# Reading a nanobody interface with SpoVG

How can a nanobody grip a surface that mixes charged side chains, greasy patches and exposed backbone? Charged and polar groups give up water when buried and need partners in return, while nonpolar groups need a close fit. The bacterial putative septation protein SpoVG poses this problem.

All structures here are computed, and each outcome reflects a prediction model's assessment of the interface rather than a measurement.

Target sequence: MQIRVKIHKVYENKGAMKAVASVTVDEAFVIHGVKLIETANGRFAAMPREVRKDKDGNEVHRDVCHPVSSSARKELEDALFEAFDEAVAQKAE

Starting nanobody: QVQLVESGGGLVQAGGSLRLSCAASGFPFGYNWMYWYRQAPGKEREWVAAIYGGVGYTEYADSVKGRFTISRDNAKNTVYLQMNSLKPEDTAVYYCYVDYYGPYWGQGTQVTVSA

Predicted starting complex, target first:
Amino acid sequence: MQIRVKIHKVYENKGAMKAVASVTVDEAFVIHGVKLIETANGRFAAMPREVRKDKDGNEVHRDVCHPVSSSARKELEDALFEAFDEAVAQKAE
Amino acid sequence: QVQLVESGGGLVQAGGSLRLSCAASGFPFGYNWMYWYRQAPGKEREWVAAIYGGVGYTEYADSVKGRFTISRDNAKNTVYLQMNSLKPEDTAVYYCYVDYYGPYWGQGTQVTVSA
Repeated sequence: MQIRVKIHKVYENKGAMKAVASVTVDEAFVIHGVKLIETANGRFAAMPREVRKDKDGNEVHRDVCHPVSSSARKELEDALFEAFDEAVAQKAE
Repeated sequence: QVQLVESGGGLVQAGGSLRLSCAASGFPFGYNWMYWYRQAPGKEREWVAAIYGGVGYTEYADSVKGRFTISRDNAKNTVYLQMNSLKPEDTAVYYCYVDYYGPYWGQGTQVTVSA
């Protein structure tokens, strides 16, 4: 799976939220609004989420999209983390 | 298939505590948000708390922040809601929820907080 990441913002004082990015998959789809979340226990890619009504009218959260395998999630997260680390390093120059 | 089973509800006096459990199966537990919702009689179901899989990142509704703690046990595929300093306003049916190719709810567990 080919993953390309564009970091749009790097945050310094937004708690666990460290970055917002767009992720291009296989030169074919772009996912906007992917966030890098970092805690003391590690970091992960948070997919864009929406609030919508289910068939019974209840408001529920759901990921707009997500990786469907552990290997796909790892590839996406590795690419996001690398792009973030590069963006932070360039900002320090 | 996705299955969610809540337990741990009951009757408790105001100021008391309860711990709810949600046993989950049928989806990749470590890669999903898990949610608690609640529904009081005559009211819309409302979000209470959320936790993200492997790193245990948590979010809370303002009404429960500081009183409730969501946590997880990955070995048991179980999410918990520790409810402290309970108020009569917390009386509701509590539901575990996940979106995994569509919404899935547990059966709910009743929490009743008496004055």

Numbering runs sequentially along each chain, without an antibody scheme. Mutations are always in the binder. Each mutant is compared with the working design, the best so far.

## 1. Positions 52 and 57

Q: What happens in CDR2 with Y to W at both positions 52 and 57?

A: Predicted affinity decreases. Binder Y52 lies against target F44 and hydrogen-bonds to R73, while binder Y57 touches target A16, I37, T39 and F44. The mutant has no reliable pose. Larger rings may fit poorly, but neither mutation is tested alone.

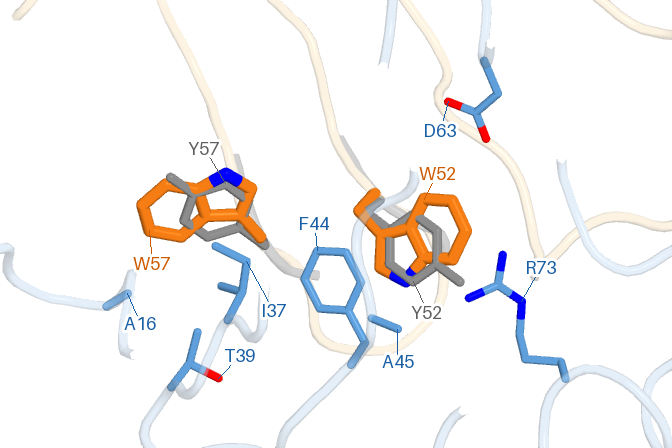
Y to W at positions 52 and 57 near target I37, F44 and R73, with old side chains gray, new ones orange and target residues blue. These views use one predicted model apiece and draw its polar contacts as dashes; the text counts only contacts that most of the models share.

## 2. Positions 31 and 99

Q: What about Y to I at position 31 in CDR1, with D to N at position 99 in CDR3?

A: The predicted effect is positive, and this becomes the working design. I31 keeps the tyrosine's contacts with target S70 and R73, adding S69 and a backbone hydrogen bond to R73. N99, like the aspartate, rests against target R62. Binder Y52 gains packing on target R73, and binder Y100 engages target V68. A compact, branched side chain may fit better at 31, though either mutation could contribute.

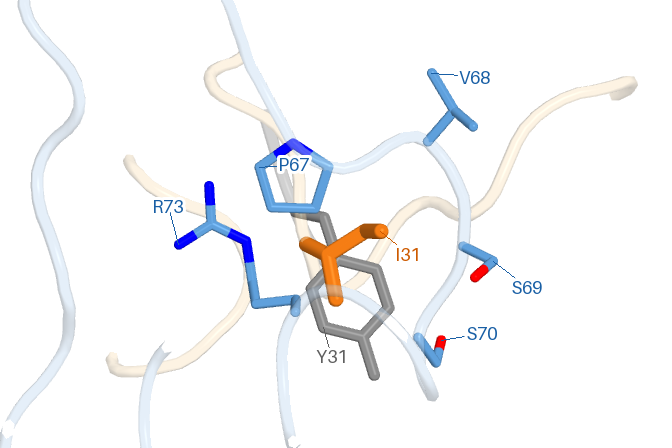
Y to I at position 31, beside target S69, S70 and R73.

## 3. Positions 35 and 57

Q: How does Y to R at position 35 in CDR1 fare alongside Y to M at position 57?

A: It ranks far lower, with no trustworthy pose. Binder Y35 hydrogen-bonds to target R49 and touches H61, so arginine there might repel R49. Methionine also removes the flat ring facing target F44.

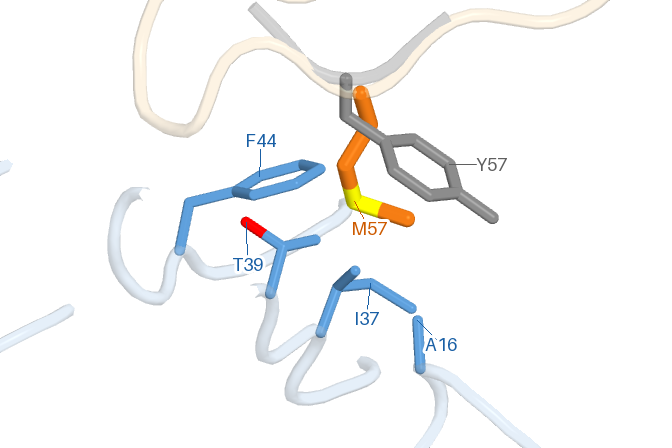
Y to M at position 57, overlaid on the earlier pose near target I37, T39 and F44.

## 4. Position 31

Q: What does I to V at position 31 do?

A: It is predicted to weaken binding. Valine retains packing on target R73 but loses S69, S70 and the backbone hydrogen bond. The binder's Y52 and Y100 also lose contacts, despite gains elsewhere. Isoleucine's extra carbon seems to help seat the loop.

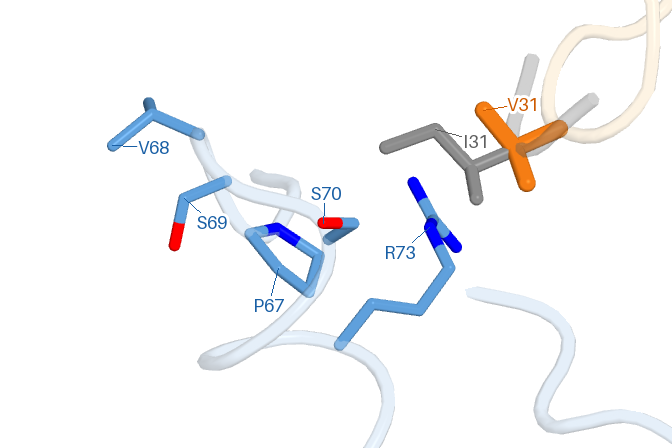
I to V at position 31, near target S69, S70 and R73.

## 5. Position 33

Q: And W to K at position 33 in CDR1?

A: We expect a weaker binder. Tryptophan packs against target F44 and R49. Lysine forms a salt bridge with target D63 but brings positive charge near R49, and the pose shifts. The bridge apparently cannot repay the repulsion and lost packing.

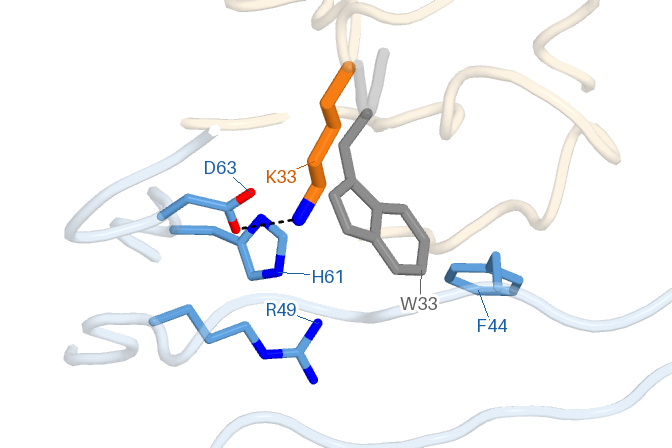
W to K at position 33, with target F44, R49 and D63.

## 6. Positions 35 and 99

Q: What follows from Y to N at position 35 plus N to T at position 99?

A: The predicted effect is negative. N35 only grazes tyrosine's partners, target R49 and H61, and T99 scarcely reaches target R62. Binder Y37 and Y97 lose hydrogen bonds to target H61. The new side chains may be too short.

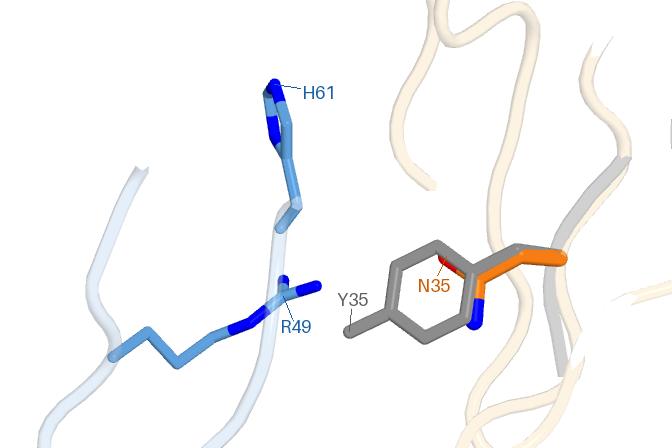
Y to N at position 35, facing target R49 and H61.

## 7. Position 28

Q: How does P to Y at position 28 in CDR1 compare?

A: It ranks lower. Proline merely brushes target V68 and S70, and tyrosine finds no lasting contact. Binder Y100 loses its packing on target V68. Proline's rigidity may help shape the loop.

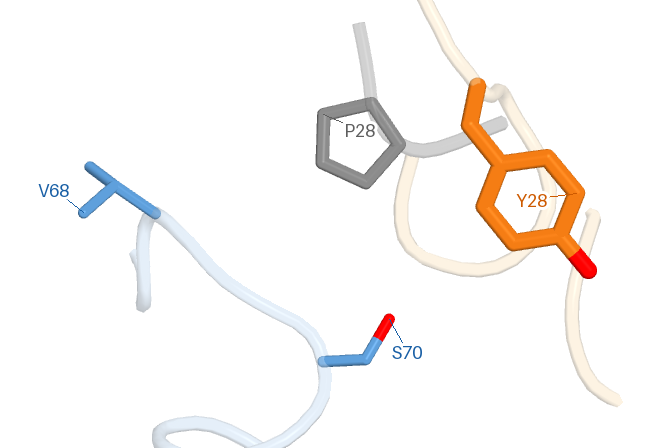
P to Y at position 28, near target V68 and S70.

## 8. Positions 55 and 100

Q: What comes of V to I at position 55 in CDR2, with Y to L at position 100 in CDR3?

A: Predicted affinity increases, and both mutations join the working design. I55 adds target R43 to valine's contacts with G42 and F44. L100 gives up tyrosine's contacts with target V68 but keeps the backbone hydrogen bond to H66. Better packing at 55 is a plausible reason, though it is not isolated.

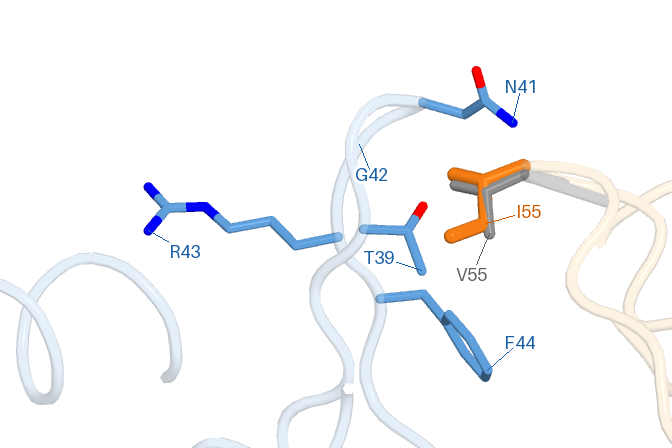
V to I at position 55, beside target G42, R43 and F44.

## 9. Position 99

Q: What if we make N to D at position 99, restoring the original residue?

A: Predicted affinity decreases sharply. Both side chains rest against target R62, so the contacts do not explain this. The neutral amide is preferred here, even beside an arginine.

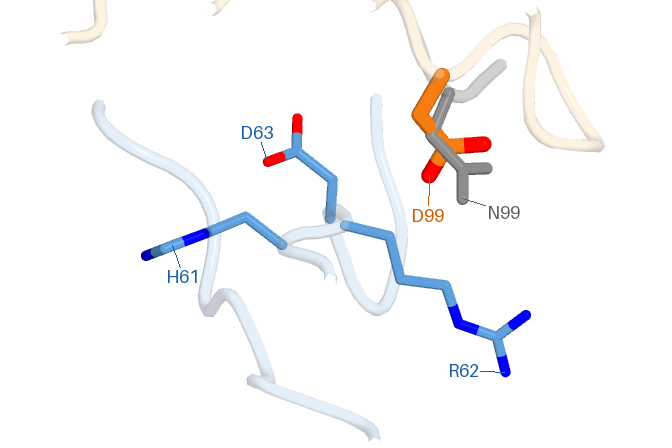
N to D at position 99, with target H61, R62 and D63.

## 10. Positions 35 and 59

Q: How about Y to V at position 35 and E to D at position 59 in CDR2?

A: This mutant ranks far lower and cannot be placed confidently. Binder Y35 and E59 both engage target R49, by hydrogen bond and salt bridge respectively. Valine cannot make that bond, and aspartate keeps the charge but may lack the reach.

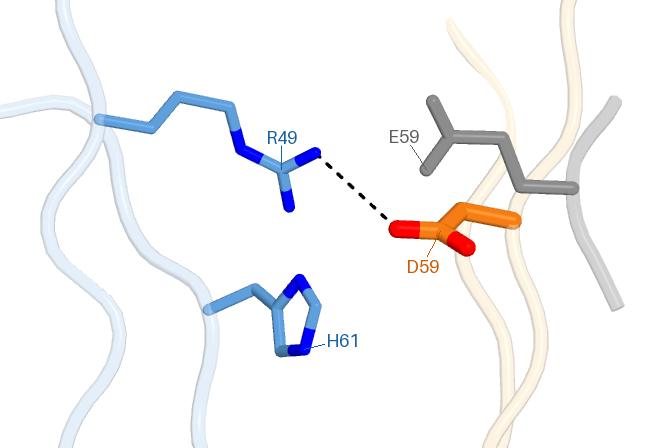
E to D at position 59, near target R49 and H61.

## 11. Positions 57 and 59

Q: What is the effect of Y to Q at position 57 with E to M at position 59?

A: A much weaker binder is expected, and its pose is uncertain. The ring against target A16, I37, T39 and F44 goes, as does the charge paired with R49. Either loss could be responsible.

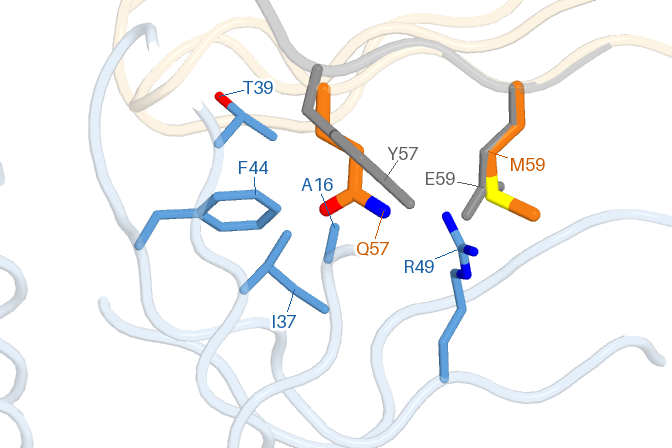
Y to Q at position 57 and E to M at position 59, overlaid on the earlier pose near target I37, F44 and R49.

## 12. Positions 55 and 57

Q: What happens with I to T at position 55 and Y to G at position 57?

A: The predicted effect is strongly negative, and no dependable pose emerges. Both original side chains cover target F44 and its surroundings. Polar threonine and side-chain-free glycine probably leave that patch poorly covered.

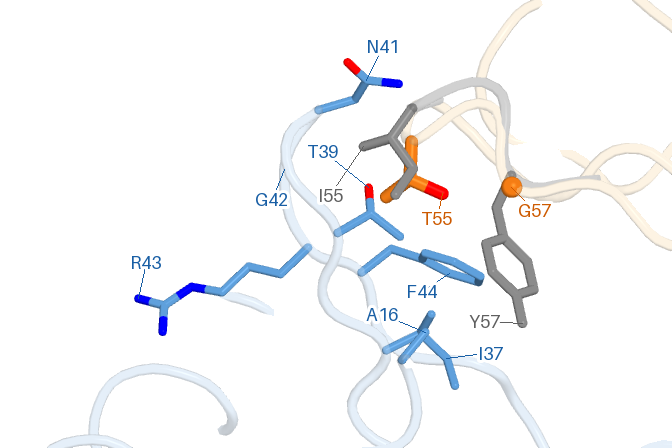
I to T at position 55 and Y to G at position 57, overlaid on the earlier pose near target I37, G42 and F44.

## 13. Position 31

Q: Where does I to T at position 31 rank?

A: Far lower. Threonine still touches target R73 but loses V68, S69, S70 and the backbone hydrogen bond. It is shaped like valine but polar, suggesting that both reach and nonpolar character matter.

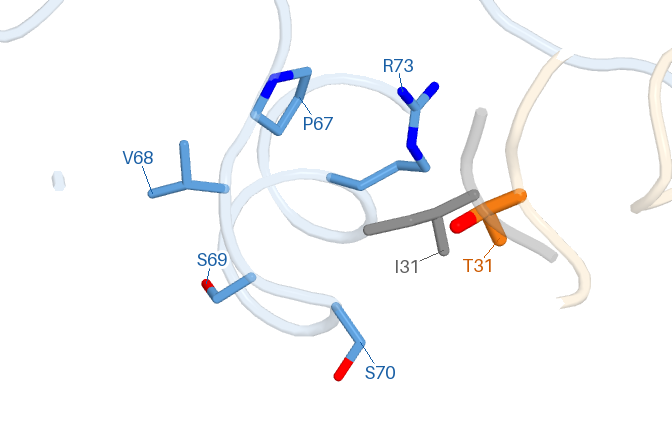
I to T at position 31, near target V68, S69, S70 and R73.

## 14. Positions 32 and 33

Q: In CDR1, what about N to L at position 32 with W to Y at position 33?

A: The pair is predicted to weaken binding. L32 packs on target H66, which asparagine only skims, and Y33 keeps tryptophan's partners, target F44 and R49. These contacts offer no clear explanation.

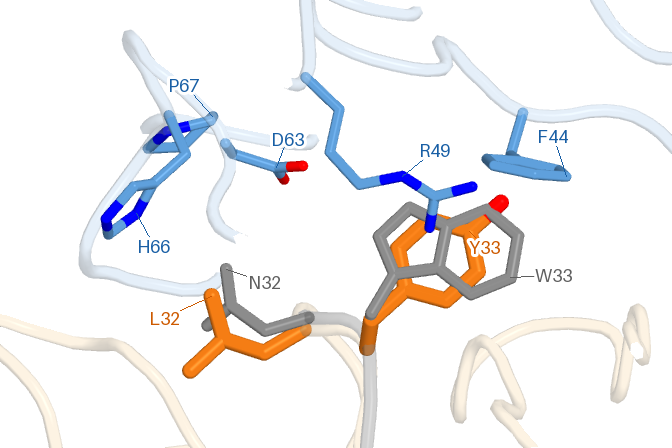
N to L at position 32 and W to Y at position 33, with target F44, R49 and H66.

## 15. Positions 31 and 55

Q: How do I to D at position 31 and I to V at position 55 fare together?

A: Predicted affinity decreases steeply. D31 keeps its hold on target R73, without a salt bridge, and loses V68, S69 and S70. V55 no longer reaches target R43. Binder W33 and Y52 also lose packing. Reduced nonpolar contact is a likely cost.

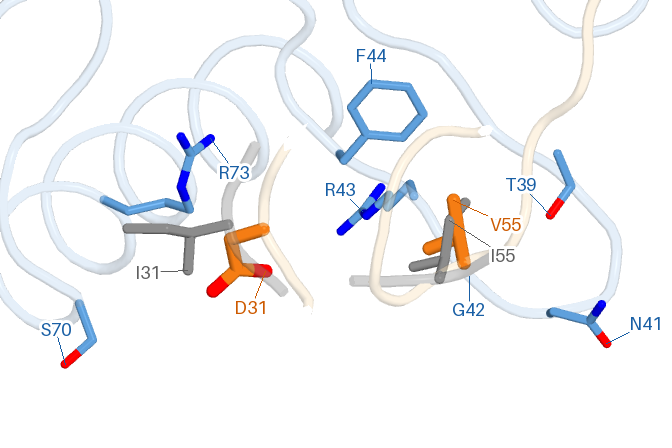
I to D at position 31 and I to V at position 55, with target R43, F44, S70 and R73.

## 16. Position 97

Q: What does Y to N at position 97, at the base of CDR3, do?

A: It is predicted to strengthen binding and enters the working design. Tyrosine packs on target H61 and hydrogen-bonds to its backbone, whereas asparagine makes no stable target contact. Binder Y35 and Y37 each lose a hydrogen bond, but framework residues R45 and W47 gain backbone hydrogen bonds to target E59. Removing bulk may let the framework settle against that strand.

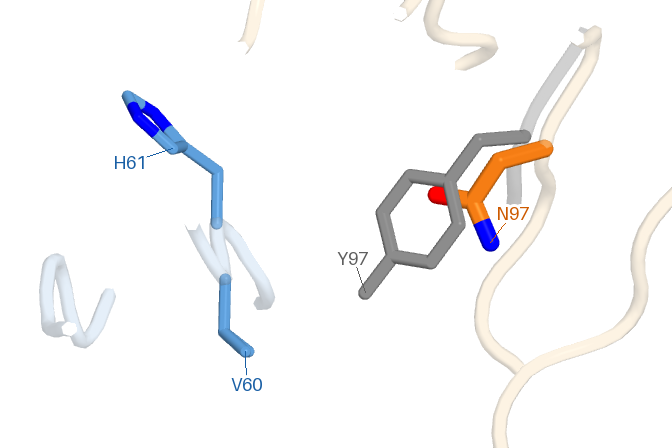
Y to N at position 97, near target V60 and H61.

## 17. Positions 55 and 59

Q: What results from I to L at position 55 with E to K at position 59?

A: The mutant ranks far lower, without a convincing pose. Leucine changes the branching of a side chain fitted against target N41 through F44. Lysine replaces the salt-bridge partner of target R49 with a like charge. Repulsion is plausible, but the effects cannot be separated.

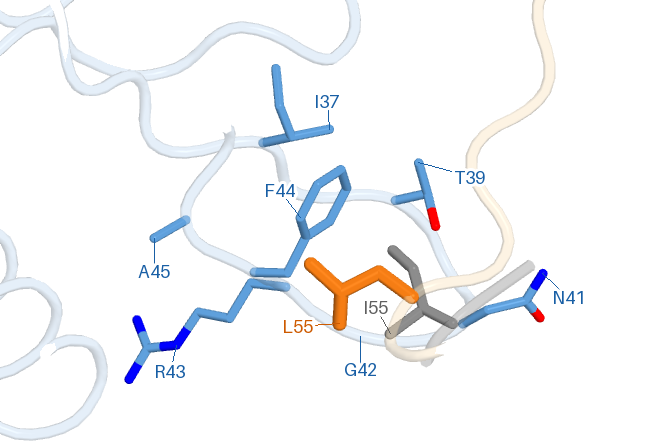
I to L at position 55, overlaid on the earlier pose near target N41, G42, R43 and F44.

## What SpoVG wants from a binder

Mutant 16 is the best overall, carrying I31, I55, N97, N99 and L100. It ranks far higher than the start, with a confidently predicted interface.

Final nanobody: QVQLVESGGGLVQAGGSLRLSCAASGFPFGINWMYWYRQAPGKEREWVAAIYGGIGYTEYADSVKGRFTISRDNAKNTVYLQMNSLKPEDTAVYYCNVNLYGPYWGQGTQVTVSA

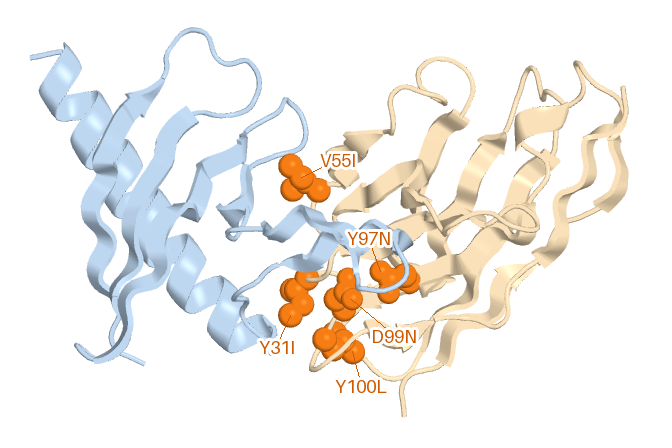
The final complex, with the target pale blue, the binder pale orange and side chains that differ from the start as orange spheres.

The predictions favor isoleucine at binder position 31, against target S69, S70 and R73, over smaller or polar replacements. Around target F44 they favor aromatic and nonpolar packing from binder W33, Y52, I55 and Y57. Binder E59 supplies a negative partner for target R49, and binder Y35 packs on target H61. Evidence for 35, 52, 55, 57 and 59 comes only from paired mutations.

In CDR3, the predictions favor asparagine at 97, which seems to make room for framework bonds to the target backbone, and at 99, which finally hydrogen-bonds to the backbone of target H61. They disfavor positive charge near target R49, aspartate at binder position 99, tyrosine in place of binder P28, and stripping side chains from the target's F44 patch.